# Side-chain replacements in a minibinder against the molybdopterin synthase sulfur carrier subunit

The starting design was an 89-residue helical minibinder that laid its first two helices against a mostly loop surface of the bacterial molybdopterin synthase sulfur carrier subunit.

Target sequence: MASVWIPATMQHLTGGEAVVQAPGSTVRELVSRLDQTYPGLKAAIVQEDGRLKPGVAVAVDGYVTSLGLFQPIKEHSDVQFVPAIGGG

Starting binder sequence: SEEEAYRIIARDFKEFFLEAVEKGKERGAVNELADLAKALSDEAFDRVLKYIGREFGGEADAEALRRAFREEGAEKLFEILLEKVKRAQ

Co-folded model of the target and the binder:
């Protein structure tokens, strides 16, 4: 299962846990599985149209990915949701 | 492998596409196709389209999808995929 670092602004949704475990082959699946355990978490990360929220970026194994929710993840990957800074 | 990653991306897109169509959020599916095309090199996206073609119905469709995207963009690609879903009902 992947290790998911939850930003402080979302930790109220995980009962205060900063790191949780979740299965999934992509970031999108991972978020869907997390929301089943922690209702409301998907809405903090994903827009209603199914795209990643503006201002949210995803880091997998230490690198911010341009694939966002499509990013494939491996067993034991580290996944982190971070602010998307720098309107570039 | 890269090919395994491309298969995973294509399956994820199909699952997202079907949910978007079911919920009447088709604009989201078009936008995600466009985002995916921007996030990948042209070569990588062409390979992902091969697997998208397989997910939606066979190898011959992959070439049609490539042409549609190159000539008409993500909206035409979406229309082709939507038509396949409607026929498969």
């Amino acid at each position: 299962m992947a290790s998911v670092w939850i930003p402080a602004t979302m930790q109220h949704l995980t009962g205060g846990e900063a790191v949780v475990q979740a299965p999934g082959s992509t970031v999108r699946e991972l978020v869907s599985r997390l929301d089943q355990t922690y209702p409301g978490l998907k809405a903090a990360i994903v827009q209603e149209d199914g795209r990643l929220k503006p201002g949210v970026a995803v880091a997998v194994d230490g690198y911010v990915t341009s694939l966002g929710l499509f990013q494939p993840i491996k067993e034991h990957s580290d996944v982190q949701f971070v602010p998307a800074i720098g309107g570039g | 492998s890269e090919e395994e990653a491309y298969r995973i991306i294509a399956r994820d897109f199909k699952e997202f596409f079907l949910e978007a169509v079911e919920k009447g959020k088709e604009r989201g599916a078009v936008n995600e196709l466009a985002d995916l095309a921007k996030a990948l090199s042209d070569e990588a996206f062409d390979r992902v389209l091969k697997y998208i073609g397989r997910e939606f119905g066979g190898e011959a469709d992959a070439e049609a999808l490539r042409r549609a995207f190159r000539e008409e963009g993500a909206e035409k690609l979406f229309e082709i995929l939507l038509e396949k879903v409607k026929r498969a009902q």

Binder I9, F13, E32 and L36 gathered around target F70. Binder D12 and E32 formed salt bridges with target R28, and binder D35 with target R51. All complexes were modeled, and the binding outcomes drawn from them are predictions, not measurements. Each design was built from and compared with the best so far, called the reference.

## 1. D12Y

Binder D12, on helix 1, hydrogen-bonded to target T26 and paired with R28. The predicted grip of the D12Y variant loosened greatly, and no reliable pose emerged. A bulky, neutral ring probably could not stand in for the carboxylate.

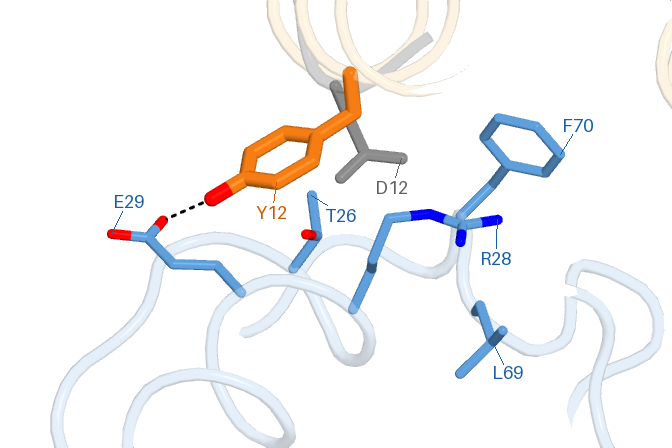
D12Y near target T26, R28 and F70, with the old side chain gray, the new one orange and target residues blue. In every panel, a dashed line is a polar contact in that particular model; the text goes by what most predictions agree on, which may be fewer bonds.

## 2. F16K+L36M

Binder F16 lay against target R28 and G50, and binder L36 against target F70. The pair amounted to a large downgrade to predicted binding, with no dependable pose. Lysine may have repelled target R28, though neither replacement was tested alone.

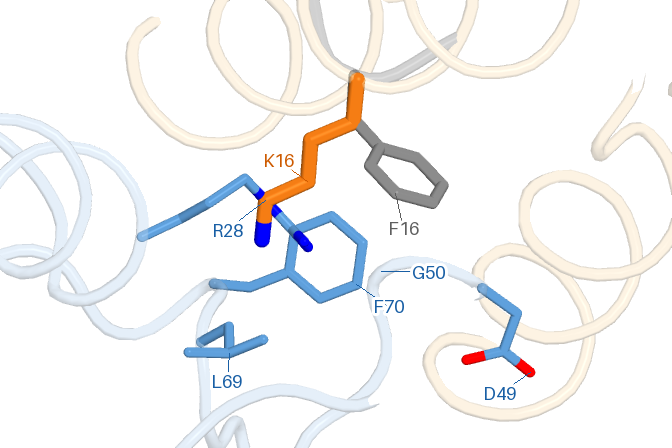
F16K, overlaid on the earlier design's pose, near target R28, G50 and F70.

## 3. E32R

Binder E32, on helix 2, paired with target R28 and touched R51 and F70. Relative to the reference, computed binding deteriorated sharply with E32R, and the pose became uncertain. A longer, positive side chain likely fitted poorly between two target arginines.

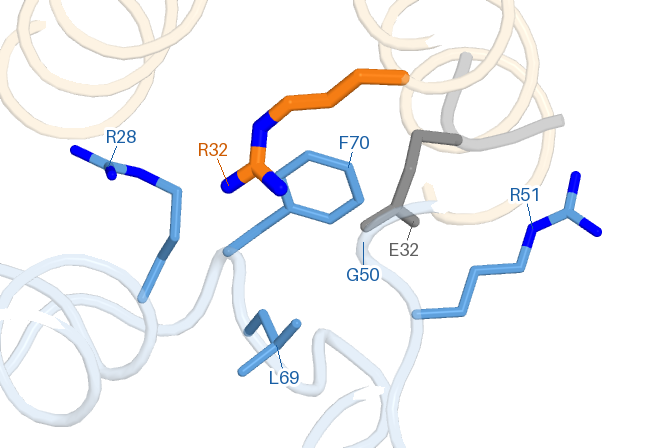
E32R near target R28, R51 and F70.

## 4. D12E

This replacement lengthened the binder acid that engaged target T26 and R28 by one methylene group. The D12E variant was expected to bind more strongly than the reference, and took its place.

E12 kept both polar interactions and reached target F70, despite nearing the like charge of target E29. Binder E15 gained a salt bridge to target R28 as binder E32 lost its own, and binder F16 added contacts with target R51 and F70. The extra reach probably allowed better seating.

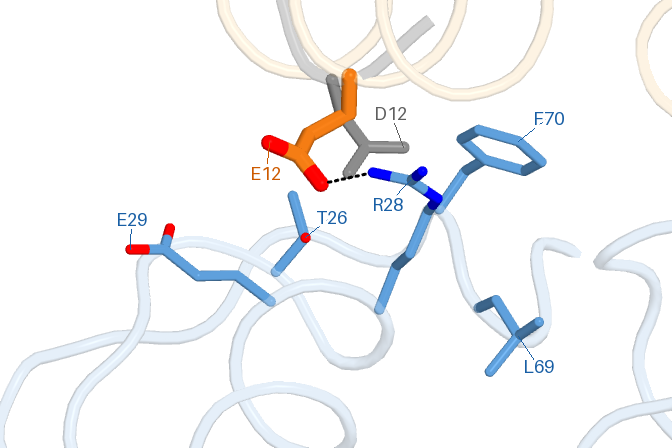
D12E near target T26, R28, E29 and F70.

## 5. F16W+N31S

Binder F16 contacted target R28, G50, R51 and F70, while binder N31 touched target R51. The modeled grip of the F16W+N31S variant slackened greatly. Without a credible pose, the effects of the larger ring and the shorter polar side chain could not be separated.

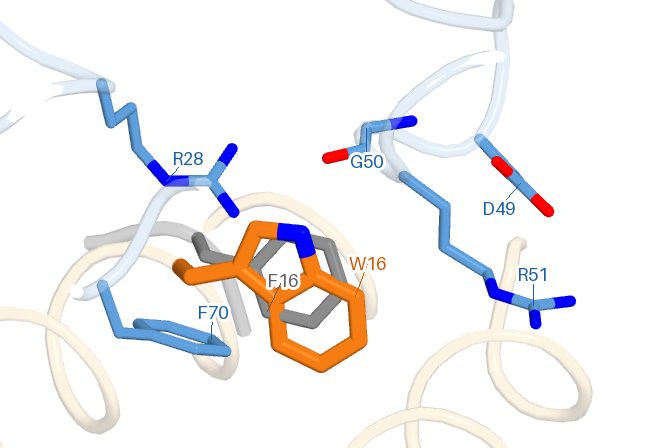
F16W near target R28, G50, R51 and F70.

## 6. E32Y

Binder E32 now paired with target R51 and rested on F70. E32Y was a major downgrade to predicted binding and left the pose unresolved. Lost charge, added bulk or both may have been responsible.

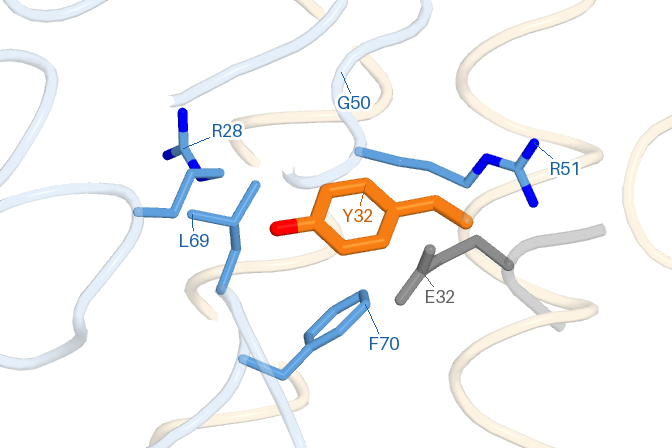
E32Y near target R28, R51 and F70.

## 7. I9W+R47L

Binder I9, on helix 1, touched target P72, whereas binder R47, on helix 3, had no consistent target contact. With I9W+R47L, computed binding improved, and this design became the reference.

W9 lay against target L67 and F70 and hydrogen-bonded to the L67 backbone. Binder A5 and I8 gained contact with target P72, and binder Y6 with target L67, although binder E12 lost its hydrogen bond. The indole offered a plausible explanation, but an indirect contribution from L47, still outside the interface, could not be excluded.

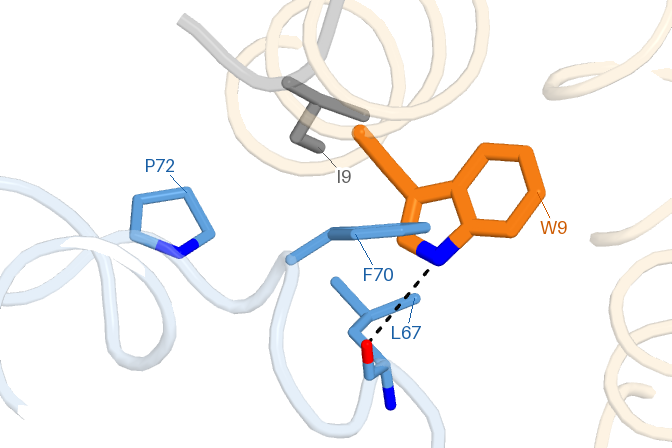
I9W near target L67, F70 and P72.

## 8. I8A+F16W+E32F

Binder I8 touched target P72, while binder F16 and E32 both met target R51 and F70. The I8A+F16W+E32F variant was expected to bind far more weakly than the reference and had no reliable pose. Losing the acid at position 32 was a likely cause, given the single replacements there.

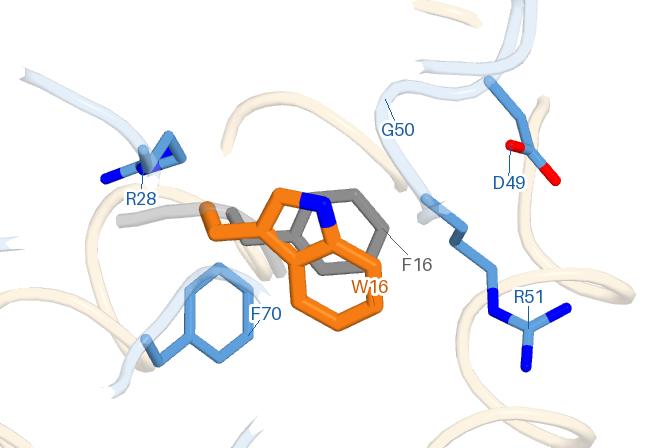
F16W, overlaid on the earlier design's pose, near target G50, R51 and F70.

## 9. E32Y+Y51F

Binder E32 formed a salt bridge with target R51, and binder Y51, on helix 3, made no lasting contact. The predicted grip of the E32Y+Y51F variant loosened severely, and its placement was uncertain. The earlier result for E32Y alone suggested that it could account for the loss.

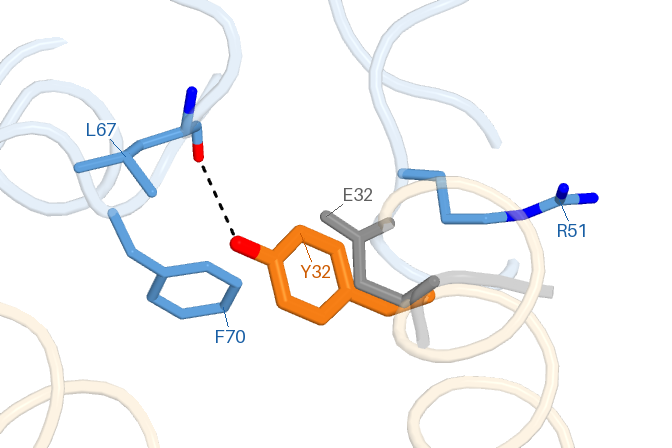
E32Y near target R51, L67 and F70.

## 10. W9A+F16W+V48F

Binder W9 engaged target L67 and F70, binder F16 met target G50, R51 and F70, and binder V48, on helix 3, had no stable contact. The combination was an upgrade to predicted binding and became the reference.

A9 still touched target L67 and F70, W16 reached target R28 and hydrogen-bonded to the G50 backbone, and F48 grazed target L67. Binder E12 regained its hydrogen bond to target T26, while binder E32 lost its salt bridge. Since F16W had twice accompanied large losses, its value may have depended on the replacements beside it. None of the three could be credited alone.

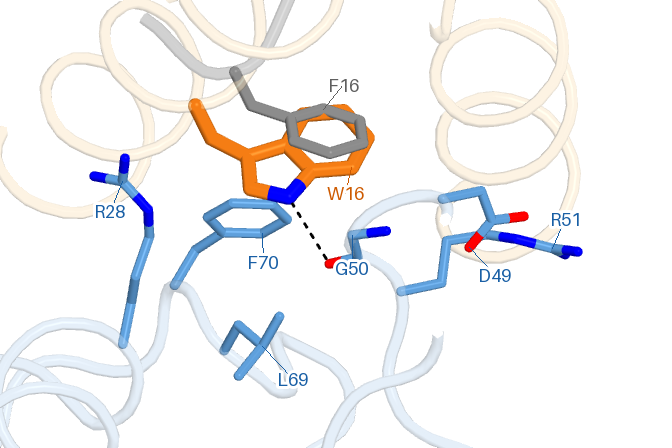
F16W near target R28, G50 and F70.

## 11. Y6R+I8L+A9R

On helix 1, binder Y6 touched target L67, I8 touched target P72, and A9 touched target L67 and F70. Modeled binding deteriorated steeply with Y6R+I8L+A9R, leaving no trustworthy pose. Two arginines were probably ill suited to this nonpolar patch, though I8L may also have mattered.

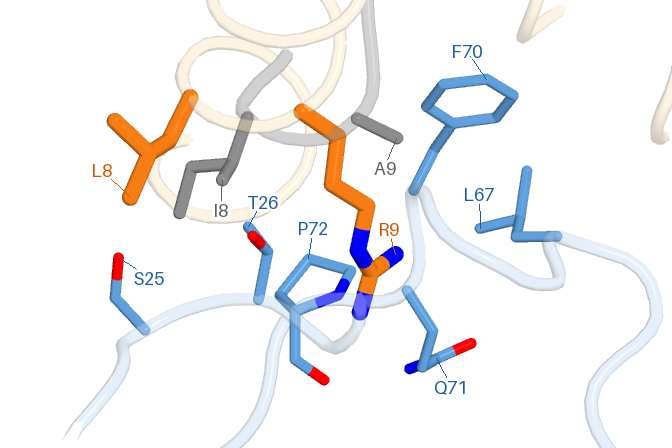
A9R and I8L, overlaid on the earlier design's pose, near target L67, F70 and P72.

## 12. A9M+K25D

Binder A9 sat against target L67 and F70, and the binder loop residue K25 against target D49. The A9M+K25D variant was expected to show weaker binding than the reference.

M9 additionally reached target P72, but binder Y6 and I8 lost their contacts with target L67 and P72. D25 stayed beside target D49, so an unfavorable pairing of acids was one possible cause, and a shift of helix 1 another.

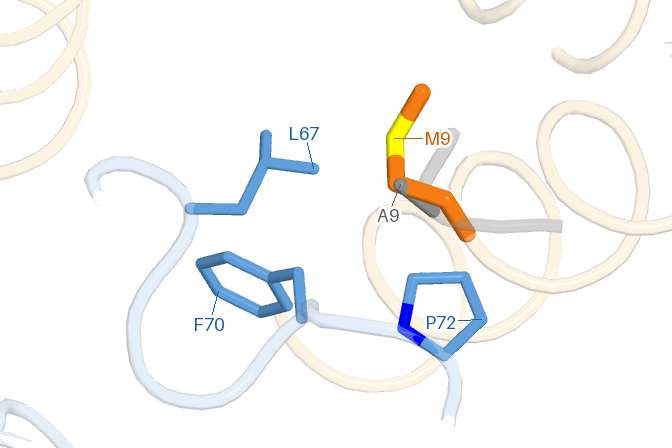
A9M near target L67, F70 and P72.

## 13. E32Y

In this reference, binder E32 touched target R51 and F70 without a salt bridge. The computed grip of the E32Y variant loosened greatly.

Y32 kept both contacts and added a hydrogen bond to the target L69 backbone, while binder E12 lost its bond to target T26. These contacts hardly explained so large a drop. The glutamate may have supplied longer-range attraction to the target arginines.

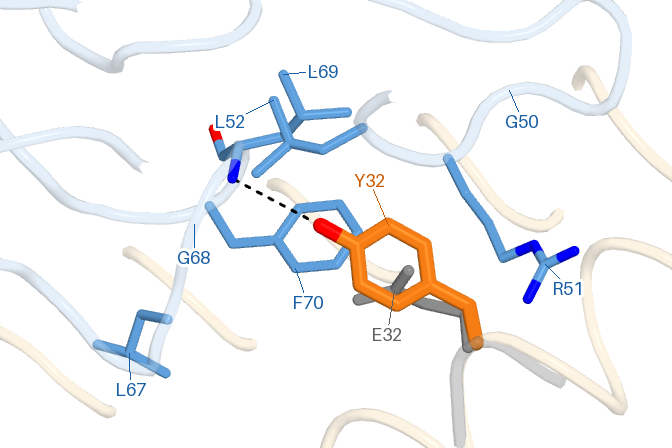
E32Y near target R51, L69 and F70.

## 14. E12G

Binder E12 hydrogen-bonded to target T26, paired with R28 and touched F70. E12G was a severe downgrade to predicted binding. G12 only brushed target F70, and binder W16 lost its hydrogen bond to target G50. The replacement probably removed a polar anchor, and glycine may also have destabilized the helix.

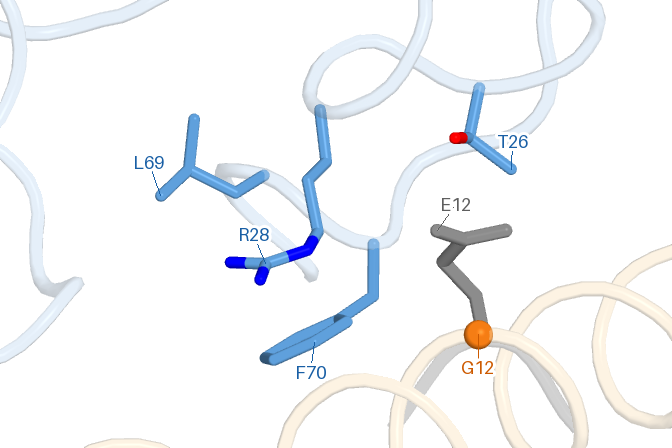
E12G near target T26, R28 and F70.

## 15. E12D+D35L

Binder E12 and D35 formed salt bridges with target R28 and R51, respectively. Relative to the reference, modeled binding deteriorated with E12D+D35L.

D12 retained the hydrogen bond and salt bridge, whereas L35 scarcely reached target R51, which paired with binder E32 instead. Both the shorter acid and the lost charge may have contributed, the former in keeping with design 4.

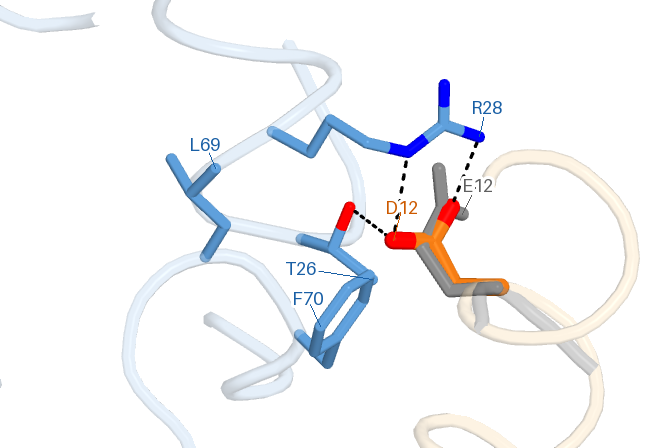
E12D near target T26, R28 and F70.

## 16. W16D+K25N

Binder W16 covered target R28, G50 and F70, and binder K25 touched target D49. The W16D+K25N variant was expected to bind much more weakly than the reference and could not be placed with confidence. Loss of the ring's broad surface seemed the likelier cause, although it was not isolated.

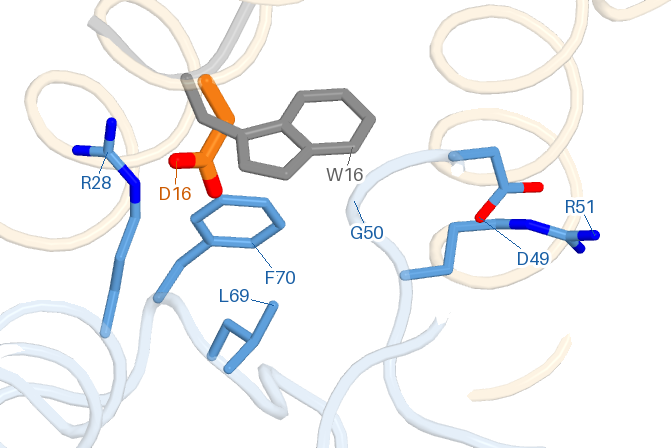
W16D, overlaid on the earlier design's pose, near target R28, G50 and F70.

## 17. N31K

Binder N31, on helix 2, rested against target R51. The predicted grip of the N31K variant neither tightened nor loosened appreciably, and the reference was retained. K31 kept the contact despite the like charge, perhaps because its flexible tip remained solvated.

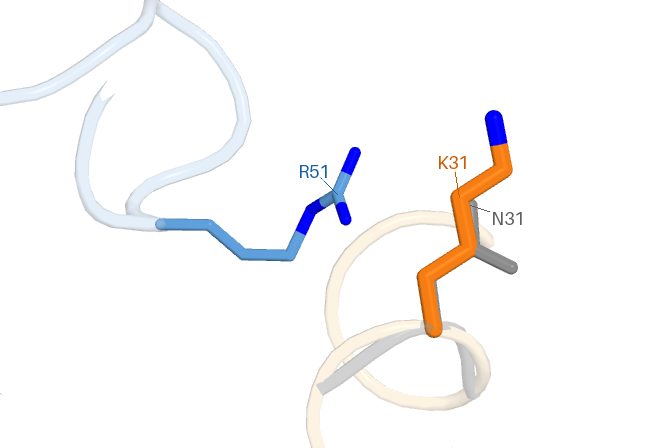
N31K near target R51.

## 18. G28Y+L36V+F48W

Binder G28, on helix 2, skimmed target D49 and R51, binder L36 contacted target L67 and F70, and binder F48 grazed target L67. Together the replacements were a large downgrade to computed binding, with no reliable pose. Crowding by the larger rings or poorer packing by valine were possible causes that could not be separated.

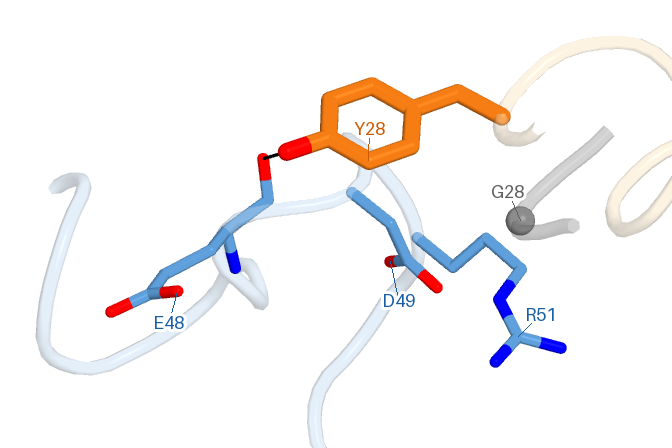
G28Y near target E48, D49 and R51.

## The final design and what the target favors

Design 10 was the best overall, with far better predicted binding than the start and a confidently modeled interface. Its net replacements were I9A+D12E+F16W+R47L+V48F.

Final binder sequence: SEEEAYRIAAREFKEWFLEAVEKGKERGAVNELADLAKALSDEAFDLFLKYIGREFGGEADAEALRRAFREEGAEKLFEILLEKVKRAQ

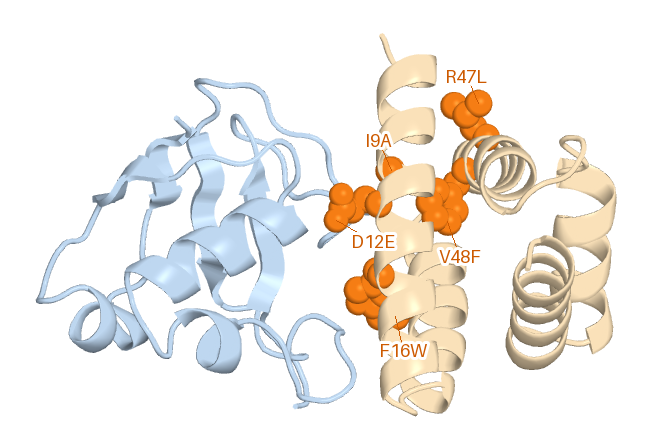
The whole final complex, with the target pale blue, the binder pale orange and side chains that differ from the start as orange spheres.

The predictions favored a nonpolar face over target L67, F70 and P72, supplied by binder Y6, I8, A9, F13, L36 and L40. Position 9 accommodated both tryptophan and alanine in improved designs. At binder position 16 they favored an aromatic ring, with tryptophan able to donate a hydrogen bond to the target G50 backbone in the final setting.

Beside that face, they favored binder acids directed at target R28 and R51. The evidence was clearest for glutamate at positions 12 and 32, while E19 and D35 also formed salt bridges in the final model. The predictions argued against removing the acid at 12 or 32 and, less directly because the replacements were combined, against charged residues at 6, 9 or 16.